Mutating a nanobody against an Ancylobacter DUF1488 protein

The target was a DUF1488 domain-containing protein from Ancylobacter, possibly a single domain of it: MVLHHSAMPADDLPDSREIRFRLRGDKDLITCLVGWDVLDRLGDSEAASRADRLARFEEHRTGIEAAAMRKIDTSGAPDGVLRLKAADILQQ

The starting nanobody, numbered sequentially along its chain: EVQLVESGGGVVQPGGSLRLSCVASRINKGYWGLAWYRQTPGNQRDWLATISKHQMSMYADSVKGRFTVSRDNAKNTVYLQMNSLRPEDTALYYCRDMKKRYWGQGTLVTVSS

All structures were computed, and every gain, loss or tie in binding was a prediction rather than a measurement.

With S57T+M58L, the binder was predicted to grip the target more loosely than its parent, the best design so far. In the parent's CDR2, S57 made backbone-to-backbone hydrogen bonds with target M1 and L3, while M58 lay against target L3, H4 and M69. Both mutations introduced branched side chains, but the variant had no reliable placement on the target, so the structural cause was unclear.

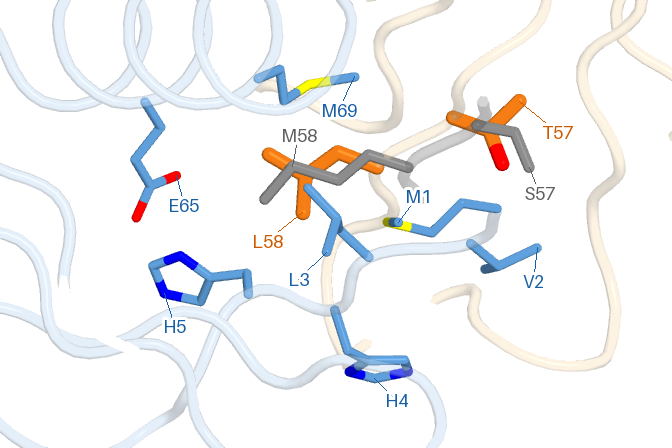
M58L and S57T near target M1, L3, H4 and M69, with old side chains in gray, new ones in orange and target residues in blue. Each close-up shows one of several predicted models, with close polar atoms joined by dashes; the text follows the consensus of the predictions, so the two can differ.

Binding after S52D+S57L was likely to be poorer. Binder S52 had hydrogen-bonded to target D73, and an aspartate would replace that hydroxyl with a charge that repels its partner. This was a plausible cause, although the model settled on no pose and leucine had also added bulk at 57.

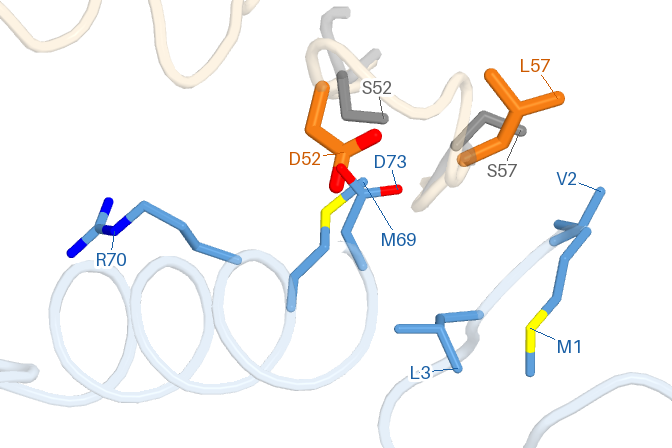
S57L and S52D, laid onto the parent's pose, near target M1, L3 and D73.

With M56F+M58H, predicted affinity fell. Binder M56 had nestled among target M1, L3, M69, I72 and D73, with M58 sharing L3 and M69. Rigid rings may have fitted this largely hydrophobic patch less well than flexible methionines, though no dependable complex emerged to show it.

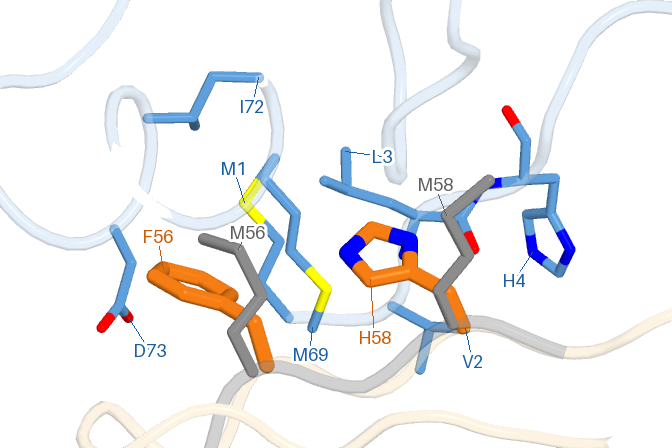
M56F and M58H, laid onto the parent's pose, near target L3, M69 and I72.

Modelled binding deteriorated after Y59E+K99R. Binder Y59 had rested on target V2, whereas K99 in CDR3 only grazed target Q92. The docking became uncertain. Trading an aromatic ring for a carboxylate beside valine seemed more damaging than exchanging positive residues at the rim, but the two were not separated.

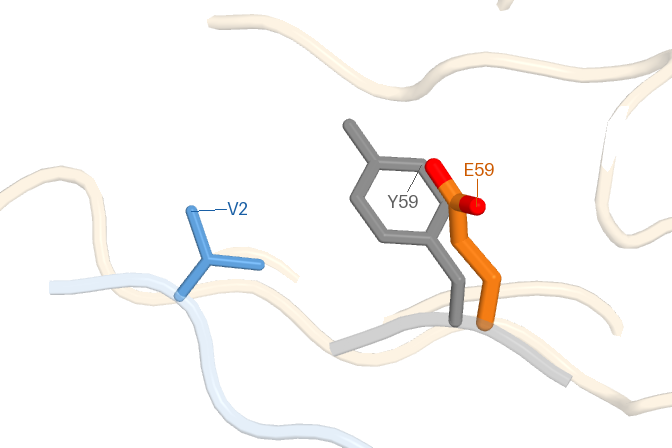
Y59E beside target V2.

The T50L+S52P variant reduced predicted binding and could not be placed with confidence. Binder T50 had touched target M69, where leucine might have been too large. Proline at 52 removed the hydroxyl available to target D73 and could also have strained CDR2.

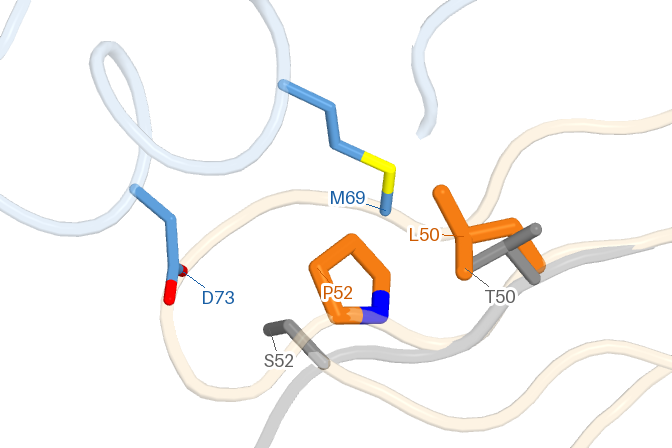
T50L and S52P, laid onto the parent's pose, near target M69 and D73.

With S57D+M58I, the expected grip was looser, and no clear pose remained. Aspartate put a charge where the binder's backbone had paired with target M1 and L3. Isoleucine, branching close to the backbone, may also have lacked methionine's reach toward target H4 and M69.

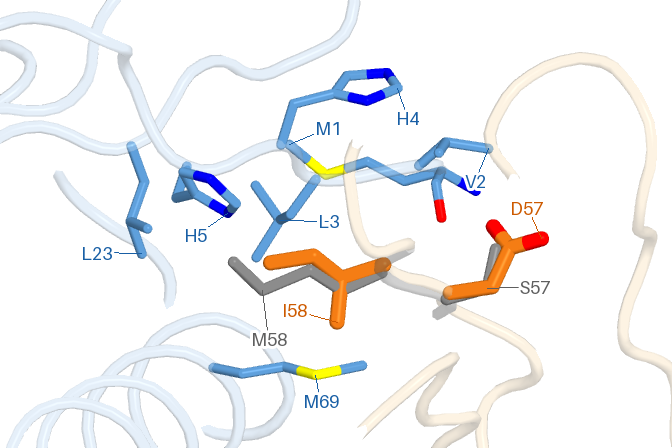
M58I and S57D, laid onto the parent's pose, near target M1, L3, H4 and M69.

Binding with S57L+K99R was likely to be comparable. The binder sat differently, however: L57 leaned on target Q91 and paired with its backbone, abandoning M1 and L3, while R99 brushed target G43 instead of Q92. The tie therefore said little about how either mutation suited the original site, and neither was kept.

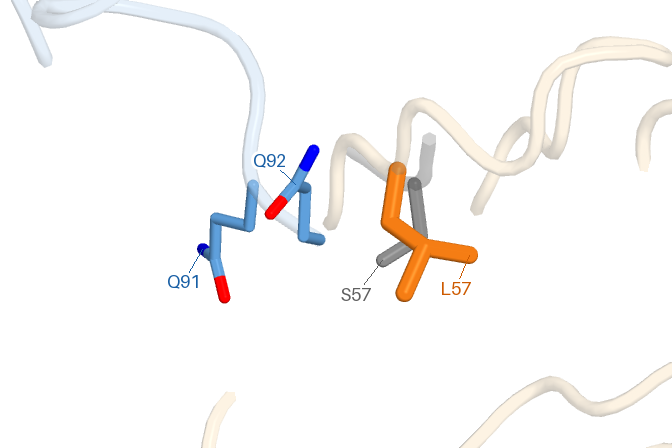
S57L near target Q91 and Q92, with the parent binder laid onto the new pose.

With S52T+M56K+Y59D, computed affinity dropped and the binding mode was unresolved. Threonine retained a hydroxyl for target D73, but the other mutations put charges where the binder had covered target L3, M69, I72 and V2. The cost of stripping water from those charges could have explained the loss.

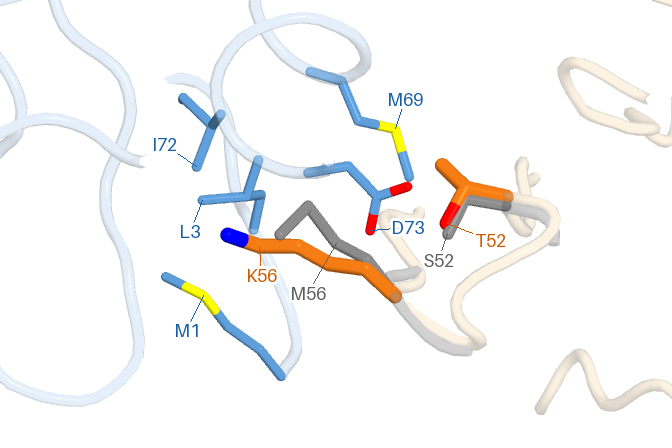
M56K and S52T, laid onto the parent's pose, near target L3, M69, I72 and D73.

Predicted binding worsened after T50Y+H54R+S57G. Binder H54 had lain against target D73 and hydrogen-bonded to it, a setting that arginine could reasonably suit. Tyrosine might have crowded target M69, and glycine might have loosened the backbone pairing at 57. Without a trustworthy pose, none could be singled out.

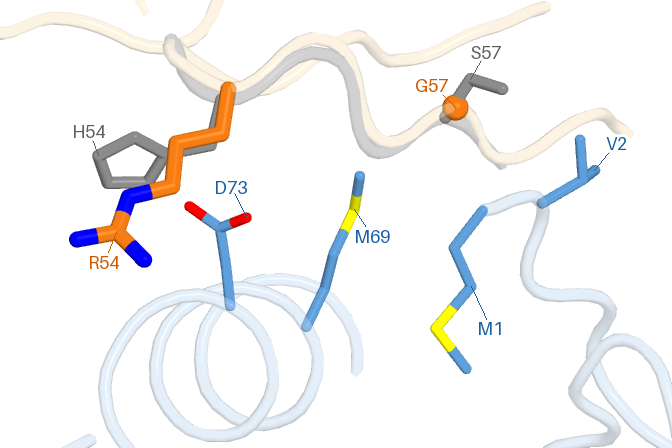
S57G and H54R, laid onto the parent's pose, near target M1, M69 and D73.

The M56I+S57Y variant lowered expected binding, again without a well-defined complex. Isoleucine kept binder position 56 hydrophobic but shortened its reach across the patch from target M1 to I72. Tyrosine added a large ring beside the paired backbones, so either could have disturbed the fit.

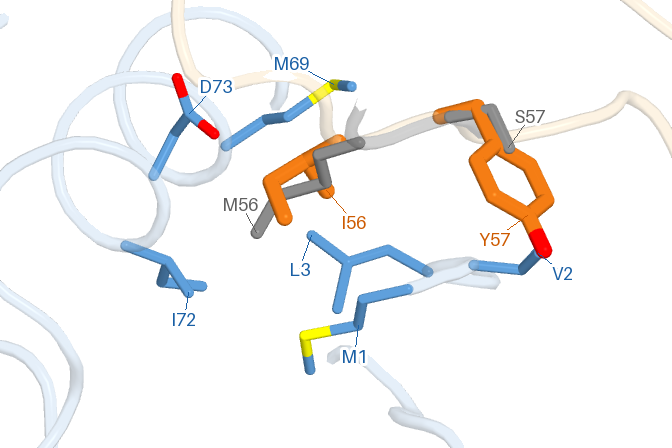
M56I and S57Y, laid onto the parent's pose, near target M1, L3, M69 and I72.

With S52G+S57P, the modelled grip was weaker, and the binder found no convincing position. Glycine had no side chain to offer target D73. Proline lacks an amide hydrogen, so it probably compromised the backbone pairing with target M1 and L3. The starting design remained the parent.

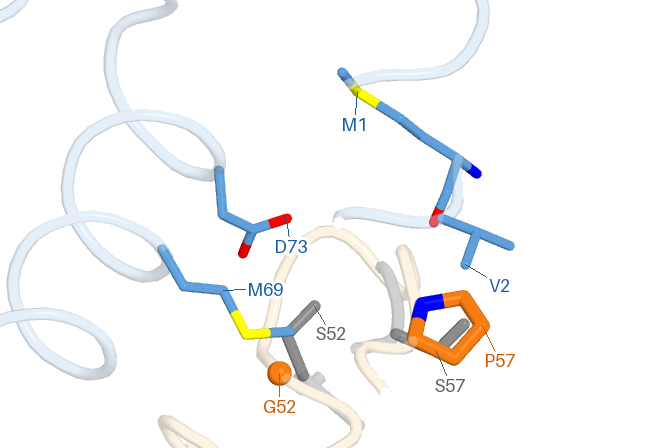
S57P and S52G, laid onto the parent's pose, near target M1, M69 and D73.

Binding with H54R+K99V was predicted to be far better, and this variant became the parent. Binder R54 still lay against target D73 but now made a backbone hydrogen bond to it, as did binder K53. V99 only skimmed target R70, Q91 and Q92. Elsewhere, binder M58 reached target L23, and binder M98 reached target A66. This suggested a closer seating of both loops, with the CDR2 backbone cupping the aspartate. No salt bridge from arginine appeared, and neither mutation could take sole credit.

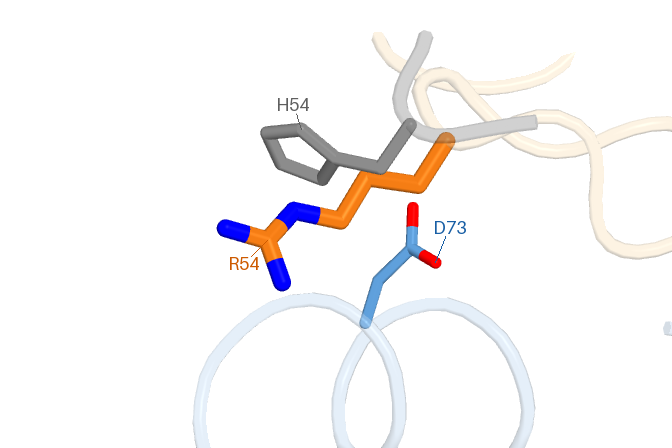
H54R beside target D73.

With W32Y+T50D, predicted affinity fell steeply and the pose became unreliable. Binder W32 in CDR1 had covered target A66, M69 and R70, and tyrosine offered a smaller ring. Aspartate at 50 would have pressed a charge against target M69, perhaps the greater penalty, although it was not tested alone.

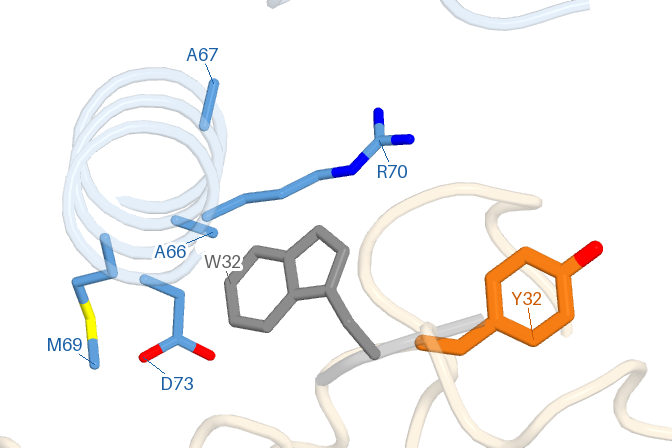
W32Y, laid onto the parent's pose, near target A66, M69, R70 and D73.

Modelled binding deteriorated after R54K+S57N, and the binder shifted to another pose. Its K54 had left target D73 and only glanced off target D44, while N57 paired with the backbone of target Q91 instead of M1 and L3. Keeping a positive charge at 54 was evidently not enough to hold this variant in place.

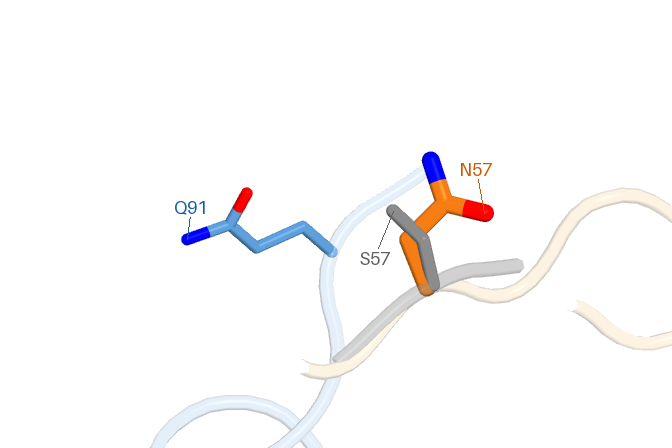
S57N near target Q91, with the parent binder laid onto the new pose.

The G33T+M58L variant improved predicted binding, and both mutations were carried forward. Binder G33 had made no persistent contact, whereas threonine reached target A66, plausibly filling a small gap. L58 preserved methionine's contacts with target L3, H5, L23, E65 and M69 and added H4, while binder M98 gained target T62. M58L had been part of a losing variant earlier, so its effect seemed to depend on the accompanying changes.

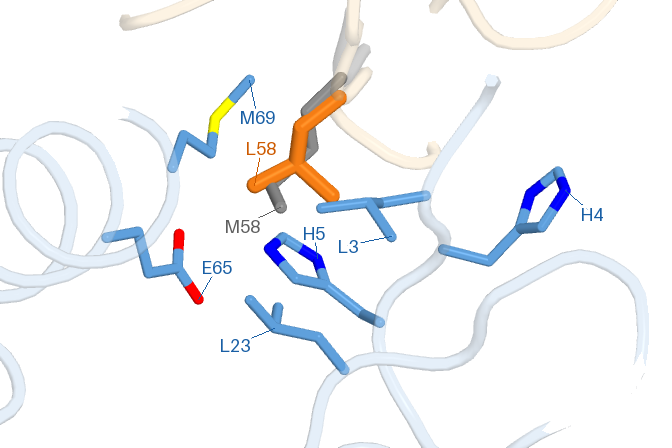
M58L among target L3, H4, H5, L23, E65 and M69.

With K29G+W32D+S57T, the binder was expected to grip more tightly, and this became the new parent. Binder position 29 had no steady contact before or after. W32 had by now lost its regular contact too, whereas D32 lay against target R70. Opposite charges may have helped there, despite the nearby negative charge of target D73. T57 kept the backbone bonds to target M1 and L3, possibly aided by threonine's preference for an extended chain, and binder S52 gained contact with target M69. The individual contributions remained unknown.

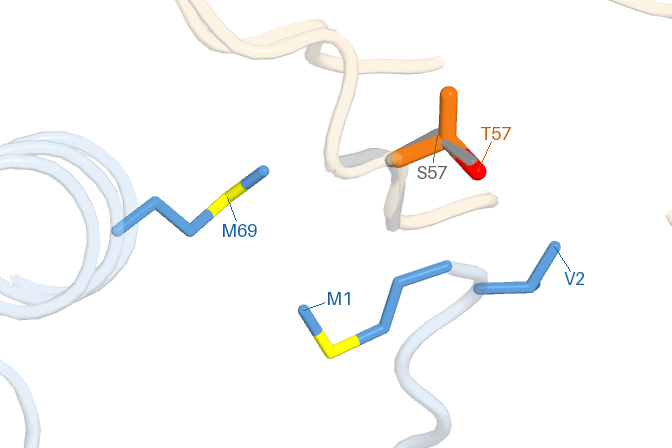
S57T near target M1, V2 and M69.

Binding with R54G+V99Y was likely to be comparable, so the parent was retained. Binder G54 no longer packed against target D73 but kept its backbone hydrogen bond, suggesting that the arginine side chain was dispensable here. V99 had come to rest on target R70, and tyrosine kept that contact while adding target Q91. A small gain there could have masked a small loss at 54.

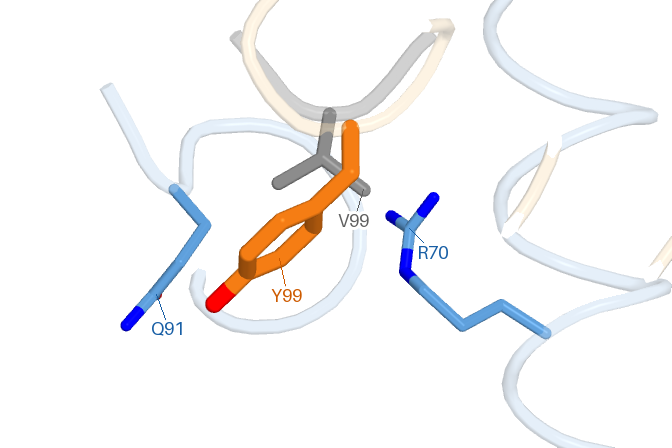
V99Y near target R70 and Q91.

With T33V+M56I+M98E, computed affinity declined, and the variant was dropped. Binder V33 kept target A66 and added R70, and binder D32 was no longer close to target D73. However, I56 lost target M1 while keeping L3, M69 and I72, and E98 lost target T62 while keeping A66. Reduced coverage by the two methionine replacements, with a charge now beside alanine, may have outweighed any benefit.

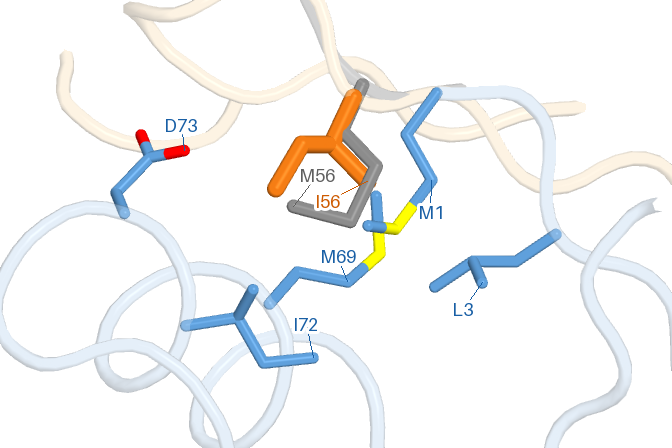
M56I among target M1, L3, M69, I72 and D73.

Predicted binding remained comparable after Q55G+M56T+K100T, and the parent stayed. Binder position 55 only brushed target M1 with either residue, and position 100 made no lasting contact. T56 kept target M1 and L3 but lost M69 and I72, while binder Y59 lost target V2. The contacts did not explain why this cost so little, and the tie cautioned against calling M56 essential.

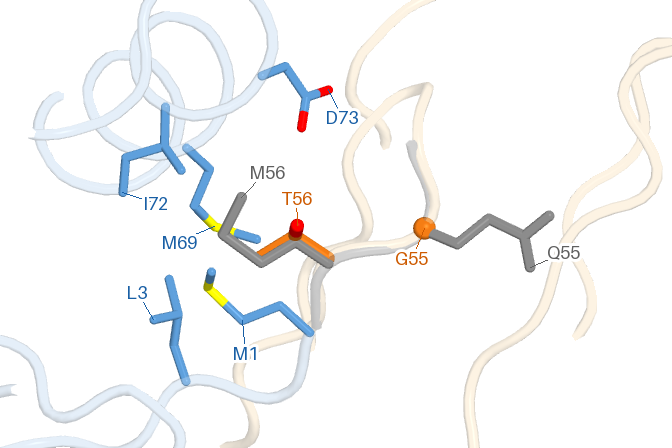
M56T and Q55G near target M1, L3, M69 and I72.

The best design overall carried K29G+W32D+G33T+H54R+S57T+M58L+K99V and was predicted to bind far better than the start, with a confidently modelled interface: EVQLVESGGGVVQPGGSLRLSCVASRINGGYDTLAWYRQTPGNQRDWLATISKRQMTLYADSVKGRFTVSRDNAKNTVYLQMNSLRPEDTALYYCRDMVKRYWGQGTLVTVSS

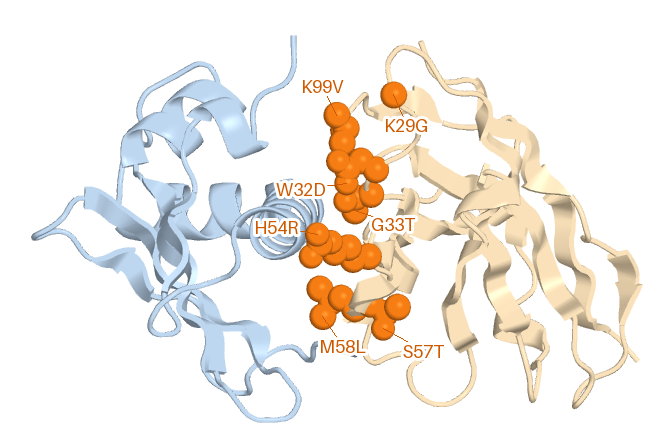
The final complex, with the target in pale blue, the binder in pale orange and the side chains that differ from the start as orange spheres.

Taken together, the predictions favored a binder whose CDR2 bridged the target's N-terminal segment and the helical face bearing M69 and D73. Binder position 57 paired through its backbone with target M1 and L3, and serine or threonine suited it; every other residue tried there came with a lost or altered pose. On either side, binder M56 and L58 covered the hydrophobic patch around target L3 and M69, and Y59 covered target V2. Nonpolar, non-aromatic side chains were preferred at 56 and 58, although threonine at 56 was tolerated in one combination. Target D73 was best served by the small hydroxyl side chain of binder S52 and the backbone of 53 and 54, without a clear need for positive charge at 54.

Around that core, the favored binder had small threonines at 50 and 33 against target M69 and A66, methionine at 98 against target T62 and A66, and aspartate at 32 and an uncharged residue at 99 beside target R70. Binder framework residues Y37 and W47 also met target T62, and binder R101 hydrogen-bonded to the backbone of target I89, though none of these was varied. The predictions argued against charges at binder positions 50, 52, 56, 59 and 98, large side chains at 50, rings at 56 to 58, and proline at 52 or 57. Because mutations always came in groups, these preferences were inferences from combinations.